# Interface mutations in a nanobody designed against an archaeal FERM domain-containing protein

The target was a FERM domain-containing protein from unclassified Candidatus Bathyarchaeota.

Target sequence: MSKIKIAVPTRGDKGLEDYVSNVFGRSEKFTIIEVADGSVVNVDVVKNPAASYKHGTGPIVVKMLTDMGVTAVAAREFGLGVSILLEQNKIKKFKVEAESQVKEIVNKILEELGA

Starting nanobody, with both chains numbered sequentially: QVQLVESGGGLVQAGGSLRLSCAASGFTEDIDTMNWFRRAPGKEREFVAAILLGVGSTFYTDSVQGRFTISRDHAKNTVSLQMNSLRPEDTAVYYCAAEIETPERIYIYWGQGTRVTVSA

Predicted starting complex, target first:
Amino acid sequence: MSKIKIAVPTRGDKGLEDYVSNVFGRSEKFTIIEVADGSVVNVDVVKNPAASYKHGTGPIVVKMLTDMGVTAVAAREFGLGVSILLEQNKIKKFKVEAESQVKEIVNKILEELGA
Amino acid sequence: QVQLVESGGGLVQAGGSLRLSCAASGFTEDIDTMNWFRRAPGKEREFVAAILLGVGSTFYTDSVQGRFTISRDHAKNTVSLQMNSLRPEDTAVYYCAAEIETPERIYIYWGQGTRVTVSA
Repeated sequence: MSKIKIAVPTRGDKGLEDYVSNVFGRSEKFTIIEVADGSVVNVDVVKNPAASYKHGTGPIVVKMLTDMGVTAVAAREFGLGVSILLEQNKIKKFKVEAESQVKEIVNKILEELGA
Repeated sequence: QVQLVESGGGLVQAGGSLRLSCAASGFTEDIDTMNWFRRAPGKEREFVAAILLGVGSTFYTDSVQGRFTISRDHAKNTVSLQMNSLRPEDTAVYYCAAEIETPERIYIYWGQGTRVTVSA
């Protein structure tokens, strides 16, 4: 298993214990999880620079995630514009249930990818 | 009352051009993304082009890259799709879609579509 970097929109800074936000582009924060050889090796929480923008938040978020080397995103839902951008940047989408916990999301993604 | 109205469809010979327009009315919030999708007979709706209205970036599916241009008209919340070098494979009903993201959820609104037929 190679390295993967997963981004999850979250409201807080509780890392793996946090819960997925309802929306992608206007989430207050993103929790970034690095996984190597099936094990979590880093968890970071970053502010969403686009959260206060009136519109156009998705492109700003996708650029940030791309620049950080994110390879997968899990969210409750994805907009049409964001979906296009994620596909163009080769970032996999994982649709998750509302109020899913970050650590559970990570485990499901690892199972799906054959870890 | 929210409404998207497509216009400009029709019959055109292969190699020809058409310009589609999408007029948005009744929206109380700013639209984040305007899209064009198309549905050919017997197929699923597929993405054609998008413009992200805040930053102005444009995106296209591979099969139309270099032939189609999505642009924002001077009128607010109005977009166009210039379709050049049309091929029979471009025959479809073309739909405009508007996306608005709120803190709670994403809303997607669709127009009724305009038919484009490209003949050999």

All structures and outcomes were computed rather than measured, with effects on binding inferred by scoring the interfaces of predicted complexes.

## 1. L52->F

The CDR2 mutation L52->F outperformed the starting nanobody in silico and became the baseline. Leucine had packed only against target P59, whereas phenylalanine also reached G81, V82 and L85. The larger ring probably filled a nonpolar space between these two helical segments of the target.

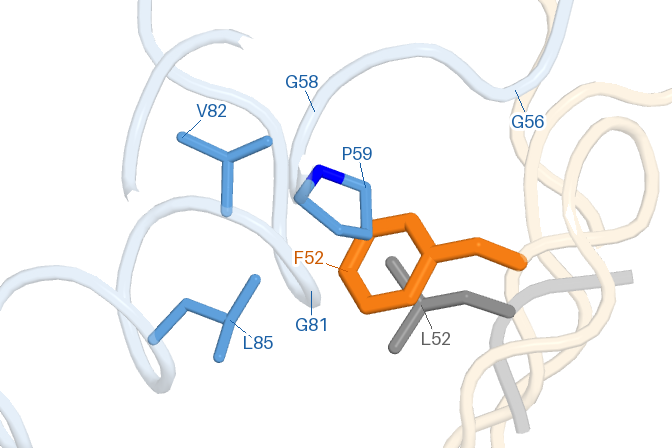
L52->F, with the old side chain in gray, the new one in orange and target residues, including P59, G81, V82 and L85, in blue. Only one of the repeated predictions is pictured each time, with dashes for its possible hydrogen bonds; a bond that most other predictions lack is treated as absent in the text.

## 2. E99->M

With E99->M in CDR3, predicted affinity was far lower, and the baseline stood. Glutamate had hydrogen-bonded to the target backbone at L80 and G81, where a helix begins. Exposed amides at such sites suit a carboxylate, which methionine lacks, and this may explain why the variant could not be placed reliably.

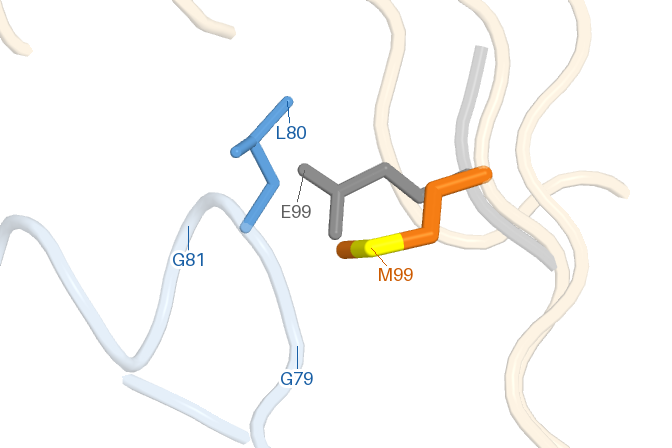
E99->M beside target G79, L80 and G81.

## 3. P103->A

P103->A in CDR3 left predicted affinity essentially unchanged and was not kept. Both residues only grazed target N22, V23 and R26, suggesting that the proline ring contributed little.

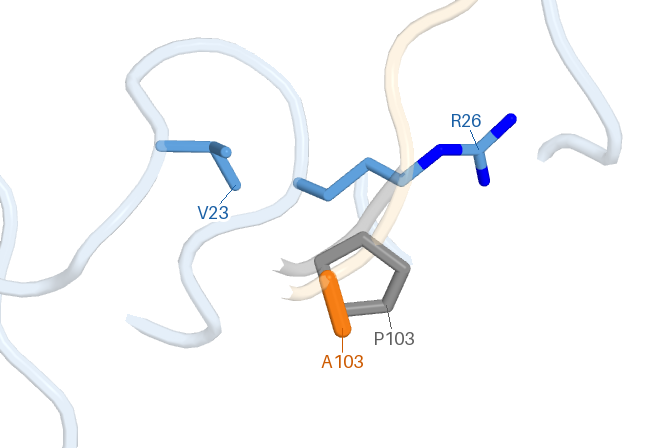
P103->A near target V23 and R26.

## 4. F52->Q, E99->Y, R105->I

The variant combining F52->Q, E99->Y and R105->I was far inferior by the score and was discarded. No dependable binding mode emerged. Binder R105 had been peripheral, so likelier causes were the loss of the ring at 52 or of the carboxylate that bonded to target L80 and G81.

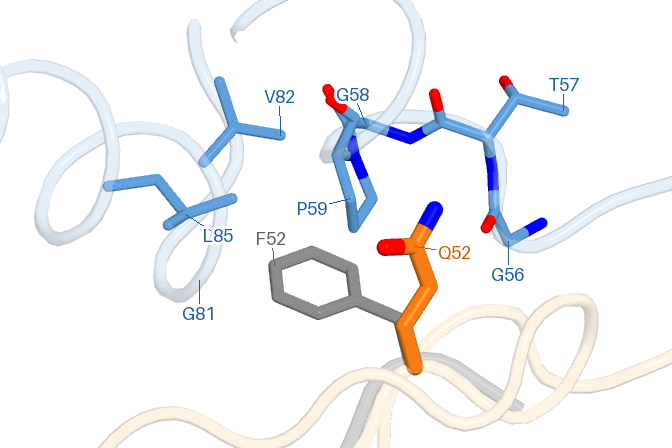
F52->Q, superimposed on the baseline pose, among target P59, G81, V82 and L85.

## 5. G54->Y, E104->Y, I108->H

Together, G54->Y, E104->Y and I108->H underperformed in silico and were not retained. In CDR2, the new Y54 packed against target Y53 and H55, but in CDR3, Y104 lost glutamate's hydrogen bond to target N22. Binder H108 still met target L80, though with a more polar side chain. Either CDR3 change may have outweighed the added packing.

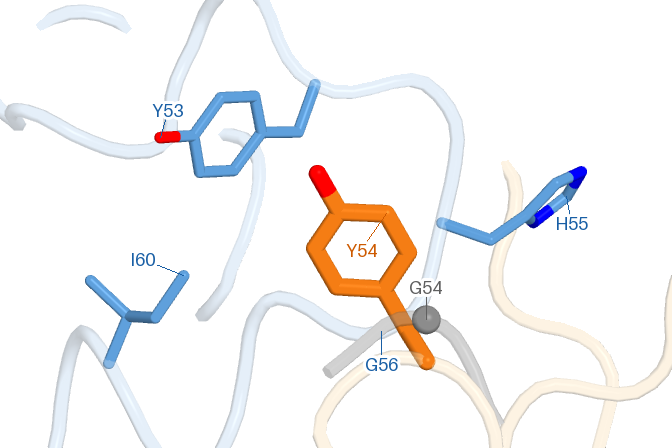
G54->Y with target Y53, H55, G56 and I60.

## 6. T33->V, E99->D, P103->R

Predicted affinity was higher with T33->V, E99->D and P103->R, and all three entered the baseline. In CDR1, valine packed against target G81, which threonine had only brushed. Aspartate preserved the backbone hydrogen bonds to target L80 and G81, so a shorter acid could still reach them. Binder R103 made little contact in this model. The gain could not be assigned to one mutation.

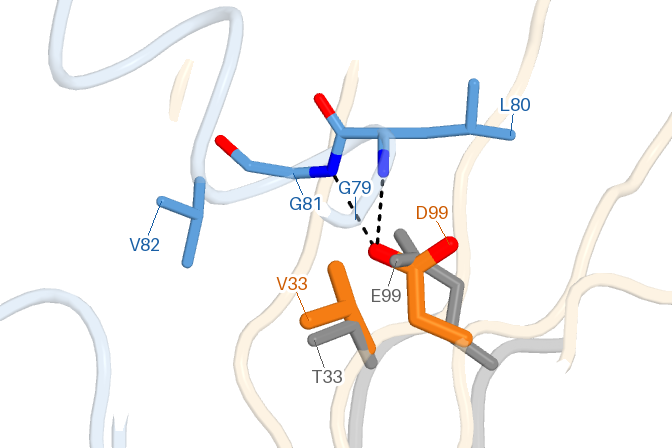
E99->D and T33->V beside target G79, L80, G81 and V82.

## 7. F52->M, G54->H, A97->W

Introducing F52->M, G54->H and A97->W lowered predicted affinity sharply, leaving the baseline in place. The complex was too uncertain for new contacts to be read. Flexible methionine may have substituted poorly for the ring, or tryptophan may have crowded target L80, which binder A97 had just reached.

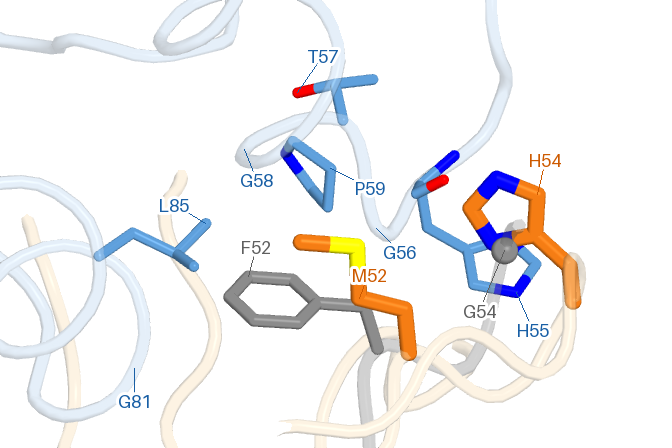
F52->M and G54->H, overlaid on the baseline pose, near target H55, P59, G81 and L85.

## 8. S57->L, F59->L, R105->A

The variant carrying S57->L, F59->L and R105->A was superior by the score and became the baseline. In CDR2, L57 packed against target P59 and L85, where serine had offered little, and L59 met target I84 as well as L85. The leucines plausibly extended the hydrophobic patch around binder F52.

In CDR3, alanine gave up a salt bridge to target E77 but removed a positive charge near target R76. Elsewhere, binder N35 gained a hydrogen bond to the backbone of target G81, while binder D32 lost one to target G56. The individual contributions remained unresolved.

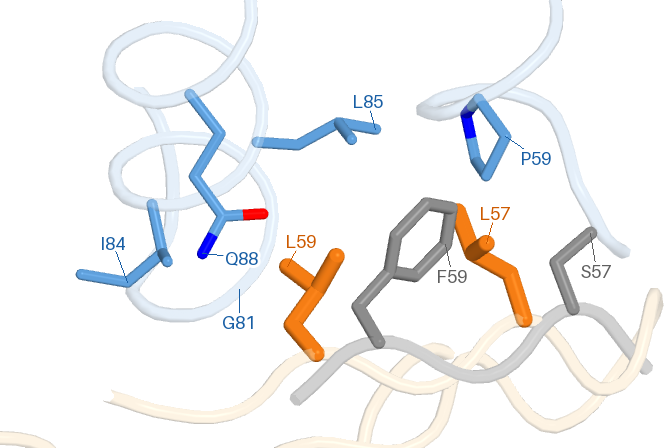
F59->L and S57->L with target P59, I84, L85 and Q88.

## 9. L57->S, L59->F, R103->P

The reversions L57->S, L59->F and R103->P underperformed heavily in silico and were rejected. Serine lost leucine's packing against target P59 and L85, and proline lost a salt bridge to target E28 that arginine formed in the current baseline. Binder F59 still covered target I84 and L85 and added Q88, making the other two reversions the more apparent liabilities.

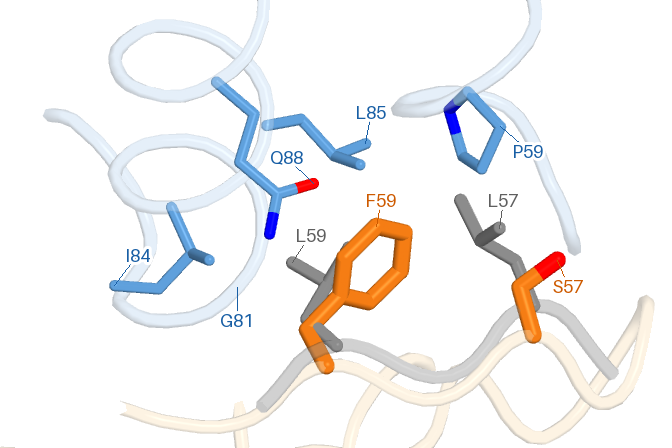
L59->F and L57->S facing target P59, I84, L85 and Q88.

## 10. G54->H

Alone, G54->H in CDR2 was level with the baseline by the score and was not adopted. Histidine packed against and hydrogen-bonded to target H55, which glycine had scarcely contacted, while binder I106 lost its packing with target V23. The result suggested that this mutation had not by itself caused the decline in variant 7.

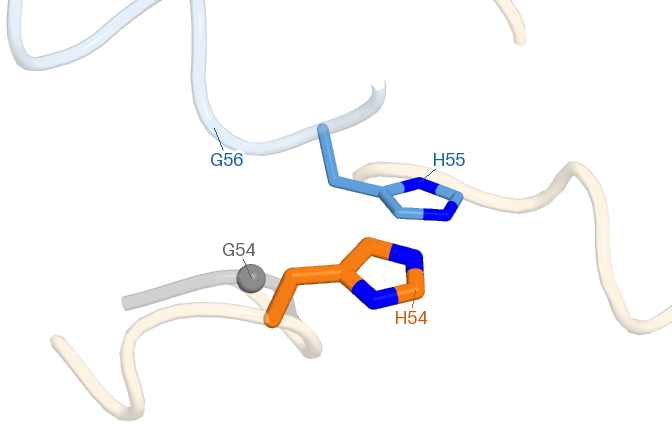
G54->H next to target H55 and G56.

## 11. F52->W, A105->G, I106->L

Predicted affinity was lower for F52->W, A105->G and I106->L, so the baseline was kept. Despite its size, tryptophan lost contact with target V82, and binder L106 met target G79 in place of V23. Position 105 stayed marginal. The salt bridge from binder D32 to target R26 also disappeared, suggesting that the nanobody sat differently.

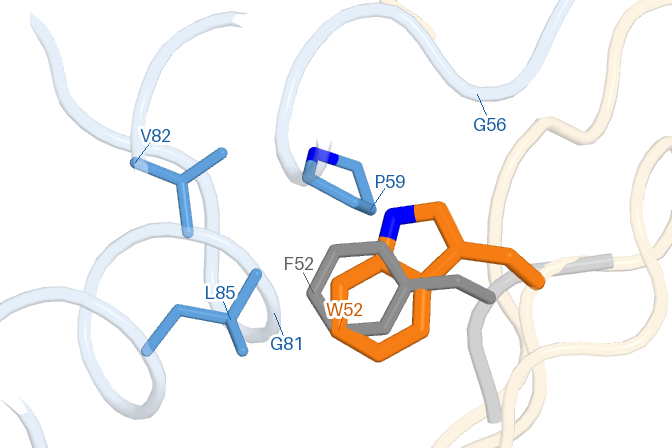
F52->W among target P59, G81, V82 and L85.

## 12. L59->H

The single CDR2 mutation L59->H was inferior by the score and was dropped. Histidine retained target I84 but exchanged L85 for Q88, and binder F52 and L57 lost packing against target V82 and L85, respectively. A polar ring apparently suited this hydrophobic helix face less well than leucine.

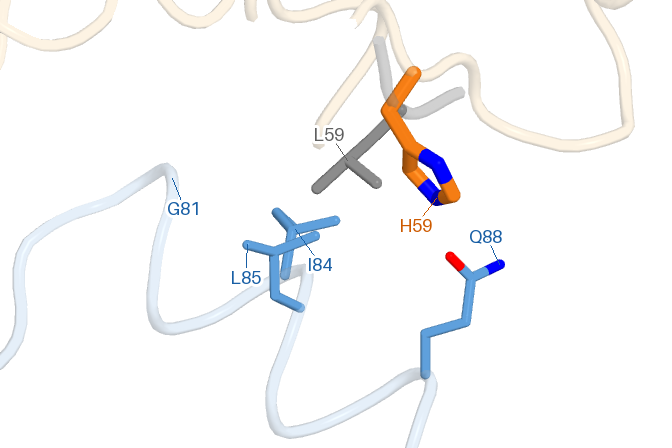
L59->H alongside target I84, L85 and Q88.

## 13. F52->N, E104->L, I108->Y

With F52->N, E104->L and I108->Y, the nanobody underperformed by a wide margin in silico, and none was carried forward. Its placement on the target was unresolved. Binder E104 had been marginal in the baseline, so suspicion fell on the small, polar residue at 52 and the bulky tyrosine near target L80.

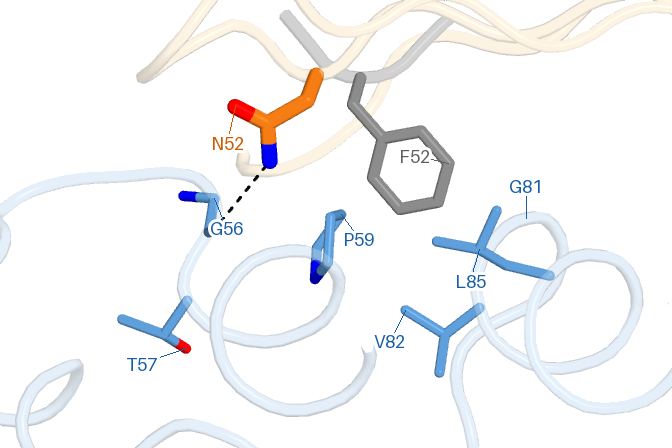
F52->N with target P59, G81, V82 and L85.

## 14. F52->T

On its own, F52->T gave far lower predicted affinity and was rejected. Threonine retained target P59 but did not reach G81, V82 or L85. Binder N35 and L57 also lost packing, and binder D32 traded its salt bridge with target R26 for backbone bonds to target G56 and T57. This isolated change suggested that phenylalanine both filled the site and steadied the surrounding interface.

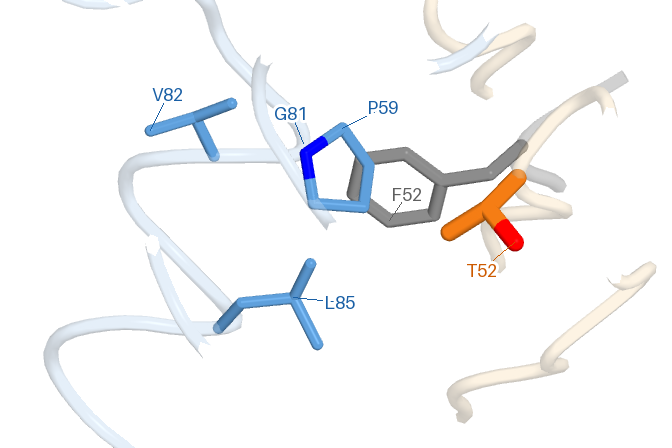
F52->T opposite target P59, G81, V82 and L85.

## 15. N35->F, F52->Y, R103->M

The combination of N35->F, F52->Y and R103->M was inferior by the score, and the baseline remained. In CDR1, F35 added packing but lost asparagine's hydrogen bond to the backbone of target G81. Binder Y52 bonded to that residue instead, yet lost target V82. Methionine lay against target R26 without the salt bridge to E28. Both CDR2 leucines, L57 and L59, lost target L85, perhaps displaced by the added bulk.

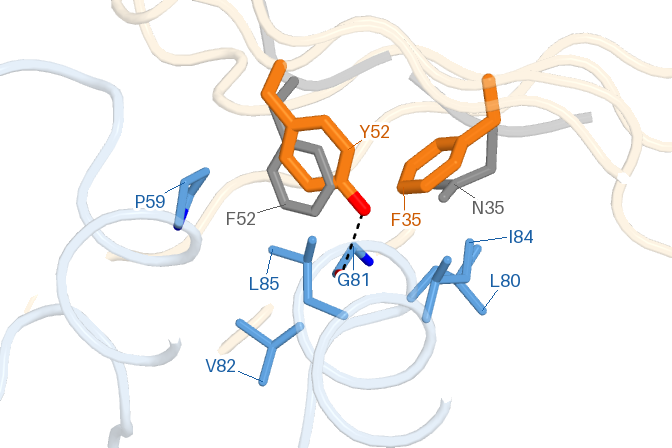
F52->Y and N35->F near target P59, L80, G81, I84 and L85.

## 16. I31->Q, F52->L, I106->F

A variant with I31->Q, F52->L and I106->F had much lower predicted affinity and was set aside. It yielded no trustworthy complex. Leucine at 52 had already fared worse than phenylalanine, and a ring at 106 may have fitted poorly among target V23, E77 and F78. Binder I31 had only skimmed target H55.

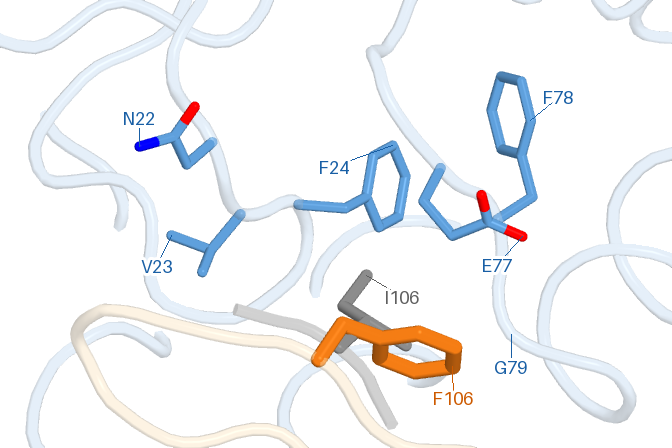
I106->F beside target V23, E77, F78 and G79.

## 17. N35->V, F52->L, E101->D

N35->V, F52->L and E101->D together were far inferior by the score and were not kept. In CDR3, E101 had hydrogen-bonded to the target backbone at F24, G25 and R26. Aspartate, presumably too short, retained only the main-chain bond to target R26. However, binder L52 also withdrew to target P59 alone, and binder V35 lost the bond to target G81, so the loss had several possible sources.

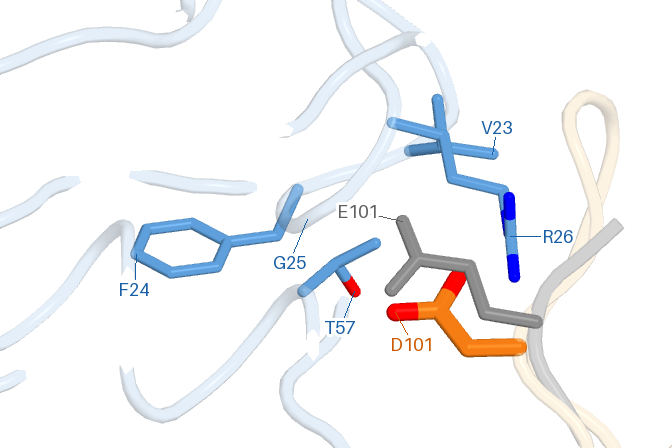
E101->D at target V23, F24, G25 and R26.

## 18. D30->R, D99->T, I108->N

The variant bearing D30->R, D99->T and I108->N greatly underperformed the baseline in silico and was discarded. In CDR1, charge reversal removed the salt bridge to target K54, leaving arginine against target H55. Threonine did not reproduce the backbone bonds to target L80 and G81, and asparagine placed a polar group against L80. Each change plausibly contributed.

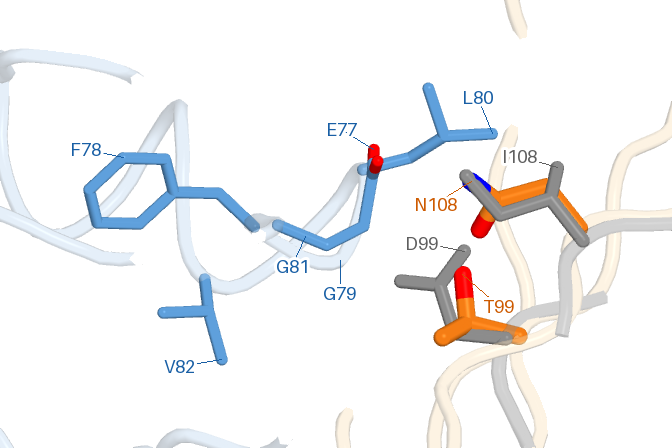
D99->T and I108->N around target G79, L80 and G81.

## The final design and the target's preferences

Variant 8 was the best overall, with far higher predicted affinity than the starting nanobody and a confidently modelled interface. It carried T33->V, L52->F, S57->L, F59->L, E99->D, P103->R and R105->A.

Final sequence: QVQLVESGGGLVQAGGSLRLSCAASGFTEDIDVMNWFRRAPGKEREFVAAIFLGVGLTLYTDSVQGRFTISRDHAKNTVSLQMNSLRPEDTAVYYCAADIETREAIYIYWGQGTRVTVSA

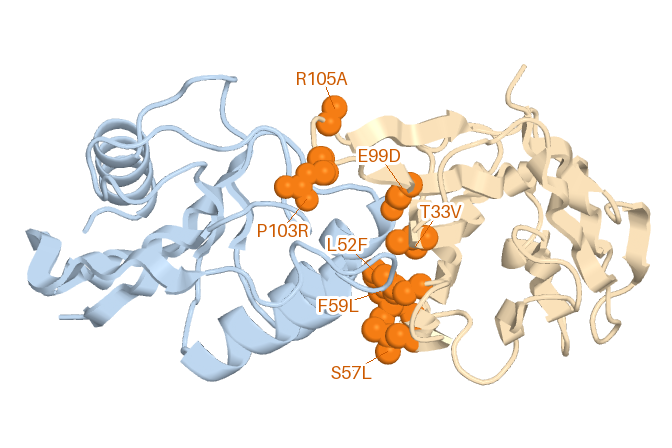
The final complex, with the target in pale blue, the binder in pale orange and side chains that differ from the start as orange spheres.

The predictions favored hydrophobic coverage of target P59 and the helix bearing L80, I84 and L85. Binder F52 had the clearest support, accompanied by leucines at 57 and 59. Binder N35, F37, I108 and W110 surrounded target L80, while binder F47 met target I84 and binder I106 lay against the target's loops.

They also favored acids able to reach the target backbone: aspartate or glutamate at binder position 99 and, on evidence from a combined variant, glutamate at 101. Salt bridges joined binder D30, D32 and R103 to target K54, R26 and E28, respectively.

The clearest changes to avoid were a smaller or polar residue at binder position 52, histidine at 59 and removal of the acid at 99. Larger rings at 52 and polar residues at 108 appeared unfavorable too, although they were tested only alongside other mutations. Added contact from position 54 to target H55 brought no predicted benefit.